Biochemist: The target is an HTH deoR-type domain-containing protein from Halobacteria: MGDGTRSGPFEKQHPDEALVRFIETEEVVTTREVADRFDYHLQTARRRLNALHDEGVIERKDVGKRFVWWISDESSTRG

The starting antibody Fv is: VH: QVQLVQSGAEVRKPGASVKVSCKASGDTSKAAIYSWVRQAPGQGLEWMGSIFPVLDVTAYAQKFQGRVTITADESTSTAYMELSSLRSEDTAIYYCARHVLVRDDRSSWGKGTLVTVSS VL: DIQMTQSPSTLSASIGDRVTITCRASEGISNNLAWYQQKPGKAPKLLIYKASNLQSGAPSRFSGSGSGTDFTLTISSLQPDDFATYYCQQHYKWPLTFGGGTKLEIK

Predicted structure:
């Protein structure tokens, strides 16, 4: 399934909920892990993760020339 | 609260190798990064390398590239550092530090392992 | 690699003095900087994380400031327990790097 964020605002509001829950549950993920979990092409996974990062929902860090992603500390769920 | 227990002091001759361990307990986050930092007598802190065990990704300081190997065992929450081709200037205290990537970059430190290299 | 330049390397001061130690990164690291205190024979002890946050249990006379490339550790009124060596460290990206240290000595 491709990234539908360009087709309308409604899709941008909802399509990421499962992705955010996955990242939160896993604590930290790679782009490849996201692609595998949701059956995305790697480029699609990268695009969706960057969008969440640009929105401040997730953080990223370059770890040995690859990115890892996690939920922002300031936006961490309670408990 | 995480605690880091490092293996005991080592004495080696020049040319030998040494392997130091660092076991974490009290927190098993898979987002943990282990770093190895050494300090020669009277000198500053010198980063040797780090490992992110969940991805088995390592980075080494250029000074140690080719002589240091850092590994980890996620099942035992243990990191290892092996330094080969030892020289007298490798005499130092070797610290393990651990932080969880999704936290405030707050590192926990082991008490250090003295490695003495003498003929 | 991000170089961390720390100054001064040695600082002599008296009890009650205001002390300032600086750390400069060779490229922007946002607020990804920690300050450590180390006494002889002991592991480094975290004082400040994310440039300006005081670690639980650290004395309130310690403060950190800065963002980007220039960072400062300040001790507002030096106490006997504060004579130690101080290091900055960046956590912005790998490889993680330290400043060269500042040995704070009694005048």

Where do they meet?

Structural biologist: At the target's Glu27 to Thr30, and along its strands and loops from Glu59 to Glu74. Binder residues are marked VH or VL and numbered sequentially along each chain; unmarked residues are the target's. All structures and binding effects here are computed, not measured.

Biochemist: VH Val102 touches Glu27 and Trp70, VL Trp94 touches Val63, and VH Arg103 has no steady partner. Do VH valine 102 to threonine, VH arginine 103 to proline and VL tryptophan 94 to lysine undermine the fit?

Structural biologist: Yes, predicted binding weakens, and no reliable pose emerges. Lost hydrophobic contact or a stiffened loop could be responsible.

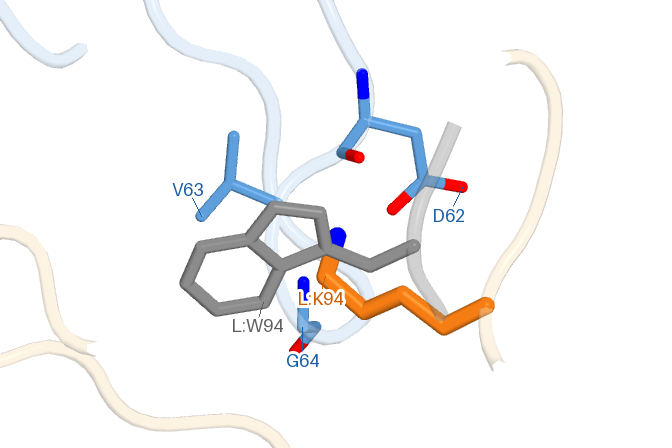
VL tryptophan 94 to lysine, overlaid on the earlier pose near Asp62, Val63 and Gly64, with the old side chain gray, the new orange and target residues blue. Only one of the repeated predictions is pictured each time, with dashes for its possible hydrogen bonds; the text follows the consensus of the predictions, so the two can differ.

Biochemist: VH Lys30 pairs with Glu26, VH Val57 meets Val63 and Arg66, and VL Lys93 grazes Asp62. Do VH lysine 30 to arginine, VH valine 57 to isoleucine and VL lysine 93 to tryptophan destabilize the association?

Structural biologist: No, predicted stability is similar. The arginine also reaches Glu33, the isoleucine keeps both partners and the tryptophan rests on Asp62, without net benefit.

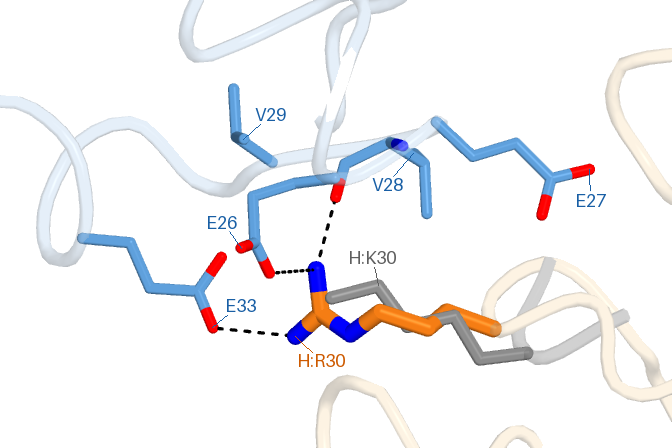
VH lysine 30 to arginine, near Glu26, Glu27, Val28 and Glu33.

Biochemist: VH Phe52 lies against Val28, Val63 and Val68. How would you classify VH phenylalanine 52 to aspartate with VH valine 102 to alanine?

Structural biologist: Detrimental in the prediction, with no trustworthy pose. Burying a charge among valines is plausibly costly, though neither edit is isolated.

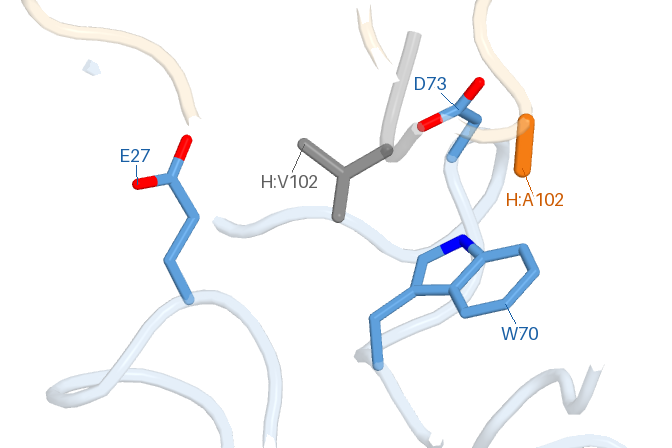
VH valine 102 to alanine, overlaid on the earlier pose near Glu27, Trp70 and Asp73.

Biochemist: VH Leu101 contacts Lys61 and Trp70, and VL Tyr92 brushes Lys61. Do VH leucine 101 to serine and VL tyrosine 92 to glycine undermine the template, our best design so far?

Structural biologist: No, predicted binding keeps pace. The serine loses both contacts, but the pose shifts and VH Asp105 pairs with Lys61, perhaps compensating.

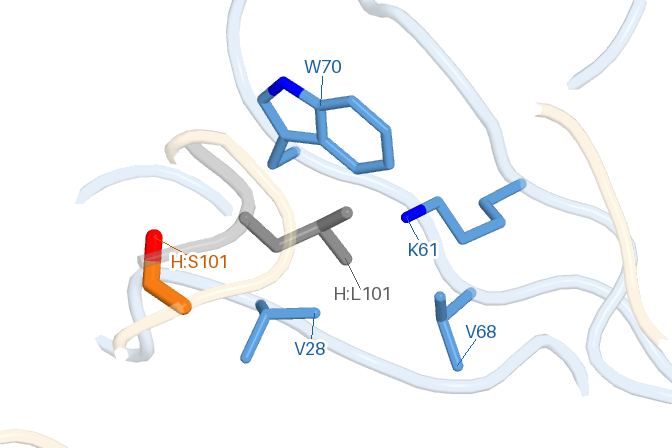
VH leucine 101 to serine, near Val28, Lys61, Val68 and Trp70.

Biochemist: VL Leu96 has no steady contact. Does VL leucine 96 to glutamate make the association less stable?

Structural biologist: No, it is predicted to become far more stable, and this becomes the template. The glutamate forms a salt bridge with Lys61, probably supplying a countercharge that leucine cannot. The pose shifts too, and VH Leu101 gains a backbone hydrogen bond to Trp70.

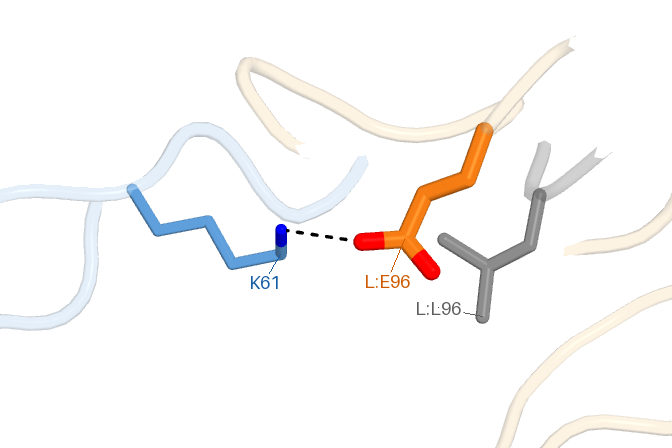
VL leucine 96 to glutamate, beside Lys61.

Biochemist: VH Lys30 now bonds to Glu27, VH Val102 bonds to Asp73's backbone, and VL Tyr92 skims Arg60 to Asp62. Classify VH lysine 30 to asparagine, VH valine 102 to phenylalanine and VL tyrosine 92 to aspartate.

Structural biologist: Predicted to be detrimental. The phenylalanine meets Trp70 and the aspartate bonds to Asp62's backbone, but the earlier Glu27 and Asp73 bonds vanish, which may outweigh those gains.

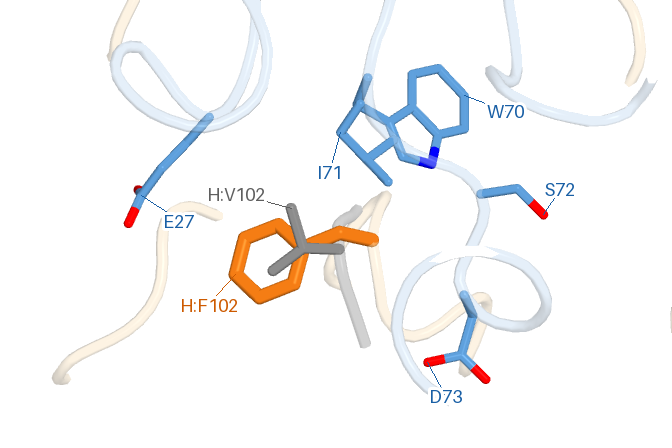
VH valine 102 to phenylalanine, near Glu27, Trp70 and Asp73.

Biochemist: VH Asp104 has no steady partner. Does VH aspartate 104 to glycine undermine anything?

Structural biologist: No, the computed affinity holds. Glycine makes no contact either, so this side chain seems dispensable.

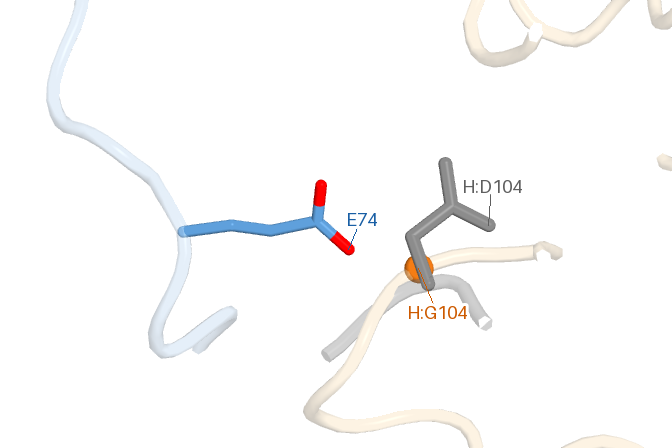
VH aspartate 104 to glycine, near Glu74.

Biochemist: VL His91 hydrogen-bonds to Lys61 through its backbone. Is VL histidine 91 to serine destabilizing?

Structural biologist: No, modelled stability hardly changes. Serine keeps the bond, presumably because it needs no particular side chain.

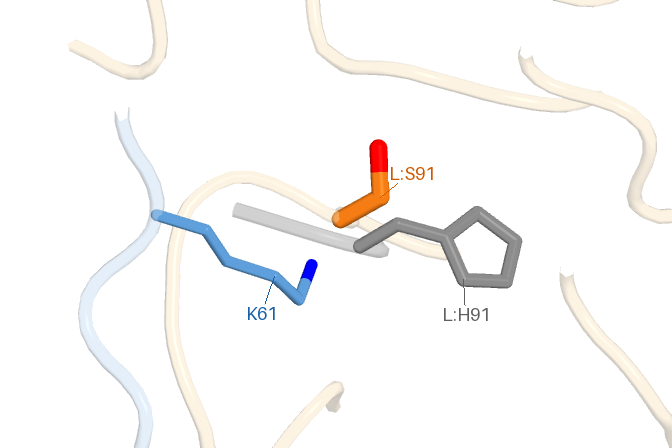
VL histidine 91 to serine, beside Lys61.

Biochemist: VH Val57 meets Val63 and Arg66, VH Leu101 holds Trp70, and VL Glu96 pairs with Lys61. How do you rate VH valine 57 to leucine, VH leucine 101 to glutamate and VL glutamate 96 to isoleucine?

Structural biologist: Strongly detrimental to predicted affinity. The pose moves, and those links to Val63, Trp70 and Lys61 disappear. Losing the salt bridge probably matters, though the other edits may contribute.

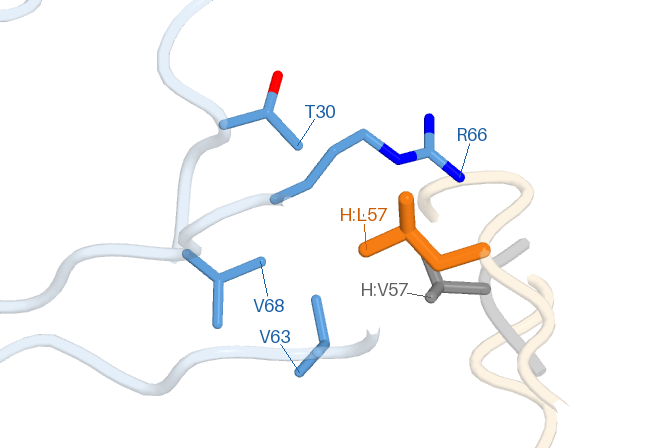
VH valine 57 to leucine, near Thr30, Val63, Arg66 and Val68.

Biochemist: VH His99 makes no lasting contact. Does VH histidine 99 to arginine undermine the template?

Structural biologist: Yes, expected binding falls. Arginine puts positive charge close to Lys61, likely repelling it, and VH Leu55 loses Val28 and Val68.

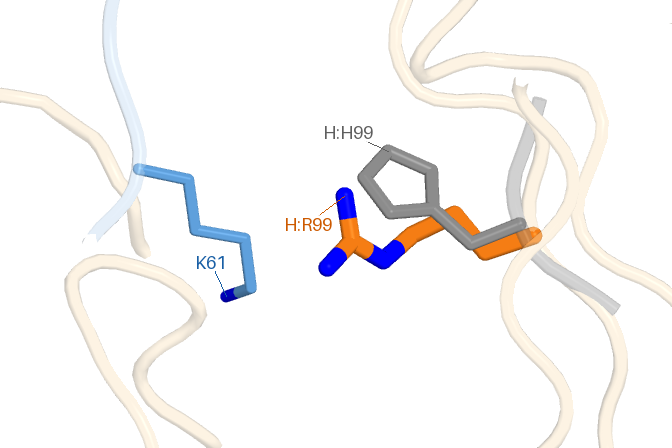
VH histidine 99 to arginine, beside Lys61.

Biochemist: VH Phe52 touches Val28 and Val68, while VL Lys50 pairs with Glu59. Do VH phenylalanine 52 to tryptophan and VL lysine 50 to histidine reduce stability?

Structural biologist: Yes, sharply in the prediction. Tryptophan keeps both valines, but the mostly uncharged histidine loses Glu59. The broken salt bridge and the bigger ring are both suspects.

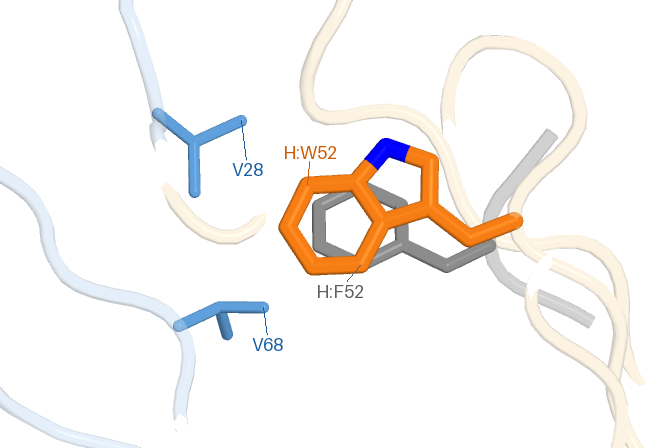
VH phenylalanine 52 to tryptophan, near Val28 and Val68.

Biochemist: VH Ser29 grazes Glu27; VL Trp94 lies against Lys61 and Val63 and bonds to Asp62's backbone. Classify VH serine 29 to glycine with VL tryptophan 94 to phenylalanine.

Structural biologist: Neutral, as computed. Glycine gives up a marginal contact, and phenylalanine preserves all the tryptophan's interactions, so a smaller ring seems sufficient.

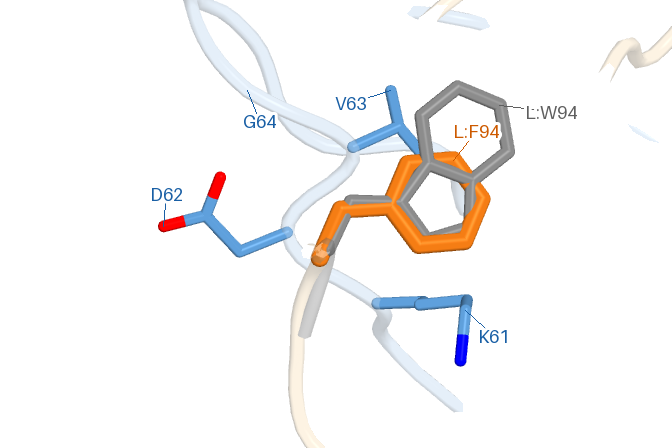
VL tryptophan 94 to phenylalanine, near Lys61, Asp62 and Val63.

Biochemist: Does VL tryptophan 94 to alanine undermine that same patch?

Structural biologist: Yes, predicted binding drops. Alanine only skims Asp62, its methyl apparently too small to cover Lys61 and Val63.

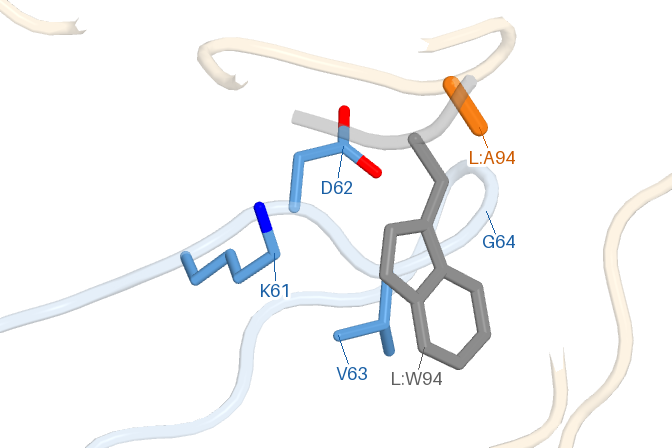
VL tryptophan 94 to alanine, near Lys61, Asp62 and Val63.

Biochemist: VL Lys93 now rests against Asp62. Does VL lysine 93 to tryptophan, alone, lower stability?

Structural biologist: Yes, modelled stability declines. Tryptophan loses Asp62, and removing a positive charge near that acid may hurt. Its earlier tolerance came with another template and companion edits.

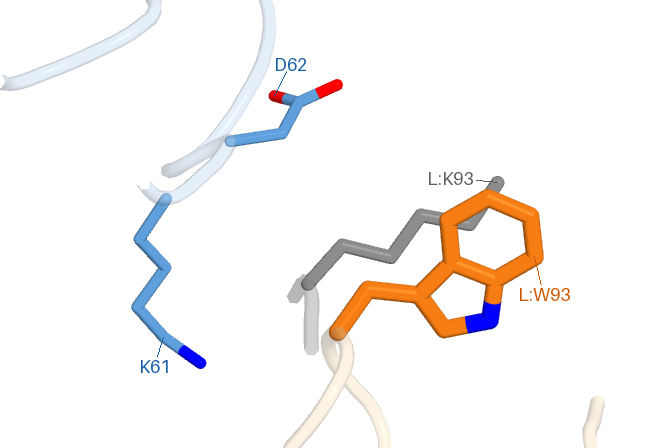
VL lysine 93 to tryptophan, near Lys61 and Asp62.

Biochemist: Returning to the ring against Lys61 and Val63, how do you rate VL tryptophan 94 to tyrosine?

Structural biologist: Neutral for predicted affinity. The backbone bond to Asp62 goes, but both packing contacts remain, suggesting that the ring matters more.

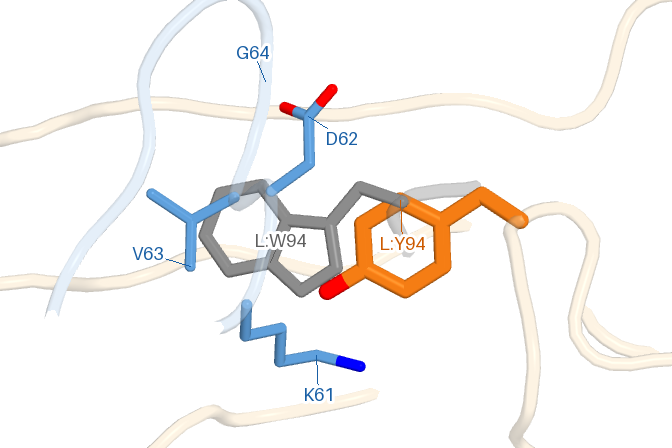
VL tryptophan 94 to tyrosine, near Lys61, Asp62 and Val63.

Biochemist: VH Ile33 touches Lys61, and VH Asp104 still has no partner. Do VH isoleucine 33 to tyrosine and VH aspartate 104 to glycine undermine the template?

Structural biologist: No, they build on it greatly in the prediction, and both carry forward. Tyrosine lies against Lys61 and hydrogen-bonds to it, while VH Asp105 adds a salt bridge there. The glycine alone is neutral, so tyrosine likely drives the gain, although the two may cooperate.

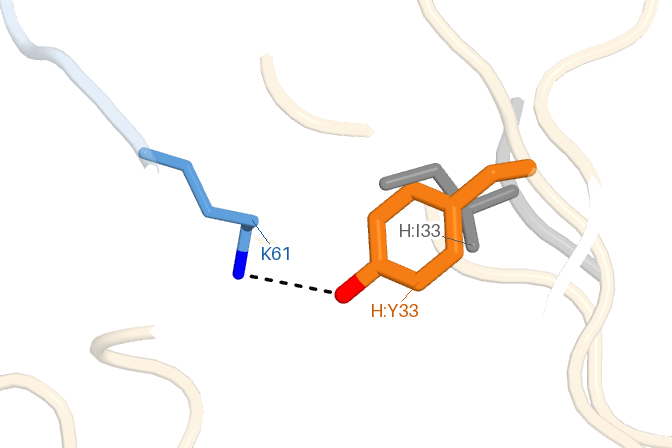
VH isoleucine 33 to tyrosine, beside Lys61.

Biochemist: Now VH Phe52 touches Val28, VH Val102 touches Trp70, and VH Asp105 pairs with Lys61. Do VH phenylalanine 52 to isoleucine, VH valine 102 to alanine and VH aspartate 105 to glutamine destabilize the complex?

Structural biologist: No, predicted stability rises, giving a new template. Isoleucine meets Val68, alanine's backbone bonds to Ser72 and Asp73, and glutamine packs against and hydrogen-bonds to Lys61, though VH Tyr33 loses its hydrogen bond. A smaller side chain may let CDR-H3 settle closer, but the credit cannot be divided.

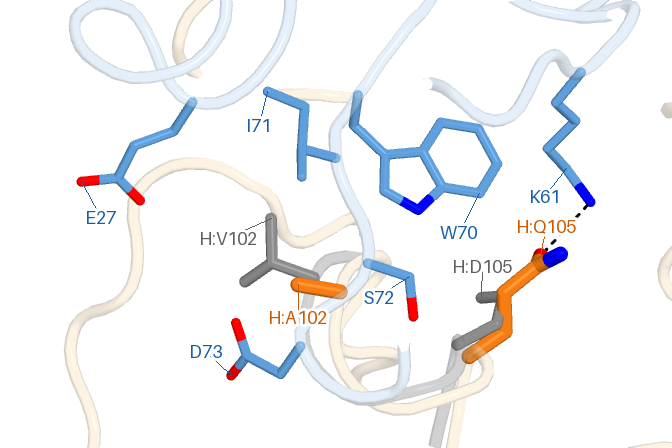
VH valine 102 to alanine and VH aspartate 105 to glutamine, near Lys61, Trp70, Ser72 and Asp73.

Biochemist: VH Ile52 sits against Val68. Classify VH isoleucine 52 to tryptophan.

Structural biologist: Detrimental, by prediction. Tryptophan reaches Val28, Val63 and Val68, yet backbone bonds from VH Ala31 to Glu27 and VH Ala102 to Asp73 disappear. Its bulk may displace the neighboring loops.

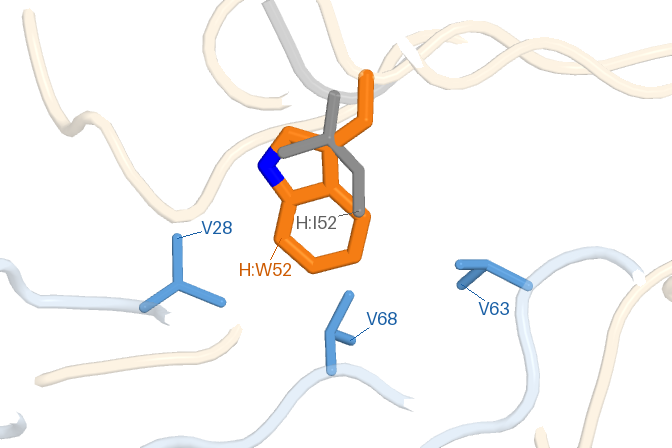
VH isoleucine 52 to tryptophan, near Val28, Val63 and Val68.

Biochemist: Which design is best overall?

Structural biologist: The one with VH Tyr33, VH Ile52, VH Ala102, VH Gly104, VH Gln105 and VL Glu96. It is predicted to bind far better than the start, with a confidently modelled interface.

Its sequence is: VH: QVQLVQSGAEVRKPGASVKVSCKASGDTSKAAYYSWVRQAPGQGLEWMGSIIPVLDVTAYAQKFQGRVTITADESTSTAYMELSSLRSEDTAIYYCARHVLARGQRSSWGKGTLVTVSS VL: DIQMTQSPSTLSASIGDRVTITCRASEGISNNLAWYQQKPGKAPKLLIYKASNLQSGAPSRFSGSGSGTDFTLTISSLQPDDFATYYCQQHYKWPETFGGGTKLEIK

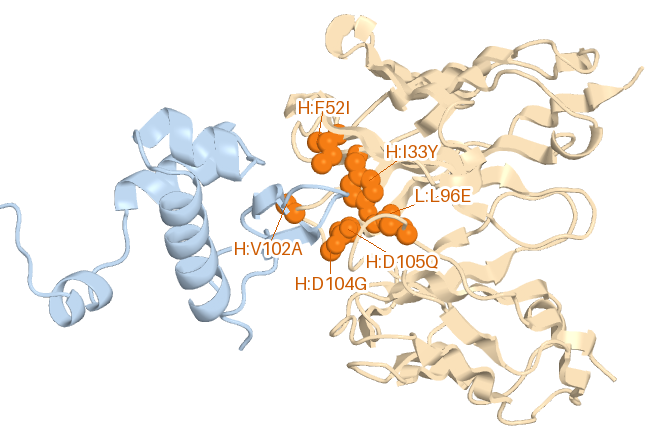
The final complex, with the target pale blue, the binder pale orange and side chains that differ from the start as orange spheres.

Biochemist: What does this target want from a binder?

Structural biologist: The predictions favor surrounding Lys61, with an acid at VL 96, tyrosine at VH 33, a hydrogen-bonding partner at VH 105 and an aromatic ring at VL 94. They favor keeping VL Lys50 and VL Lys93 beside Glu59 and Asp62, and moderately sized hydrophobic residues at VH 52, 55 and 57 over the target's valines. Backbone bonds from CDR-H1 to Glu27 and from CDR-H3 to Trp70, Ser72 and Asp73 complete the interface. They disfavor arginine at VH 99 near Lys61, alanine at VL 94, and tryptophan or probably an acid at VH 52.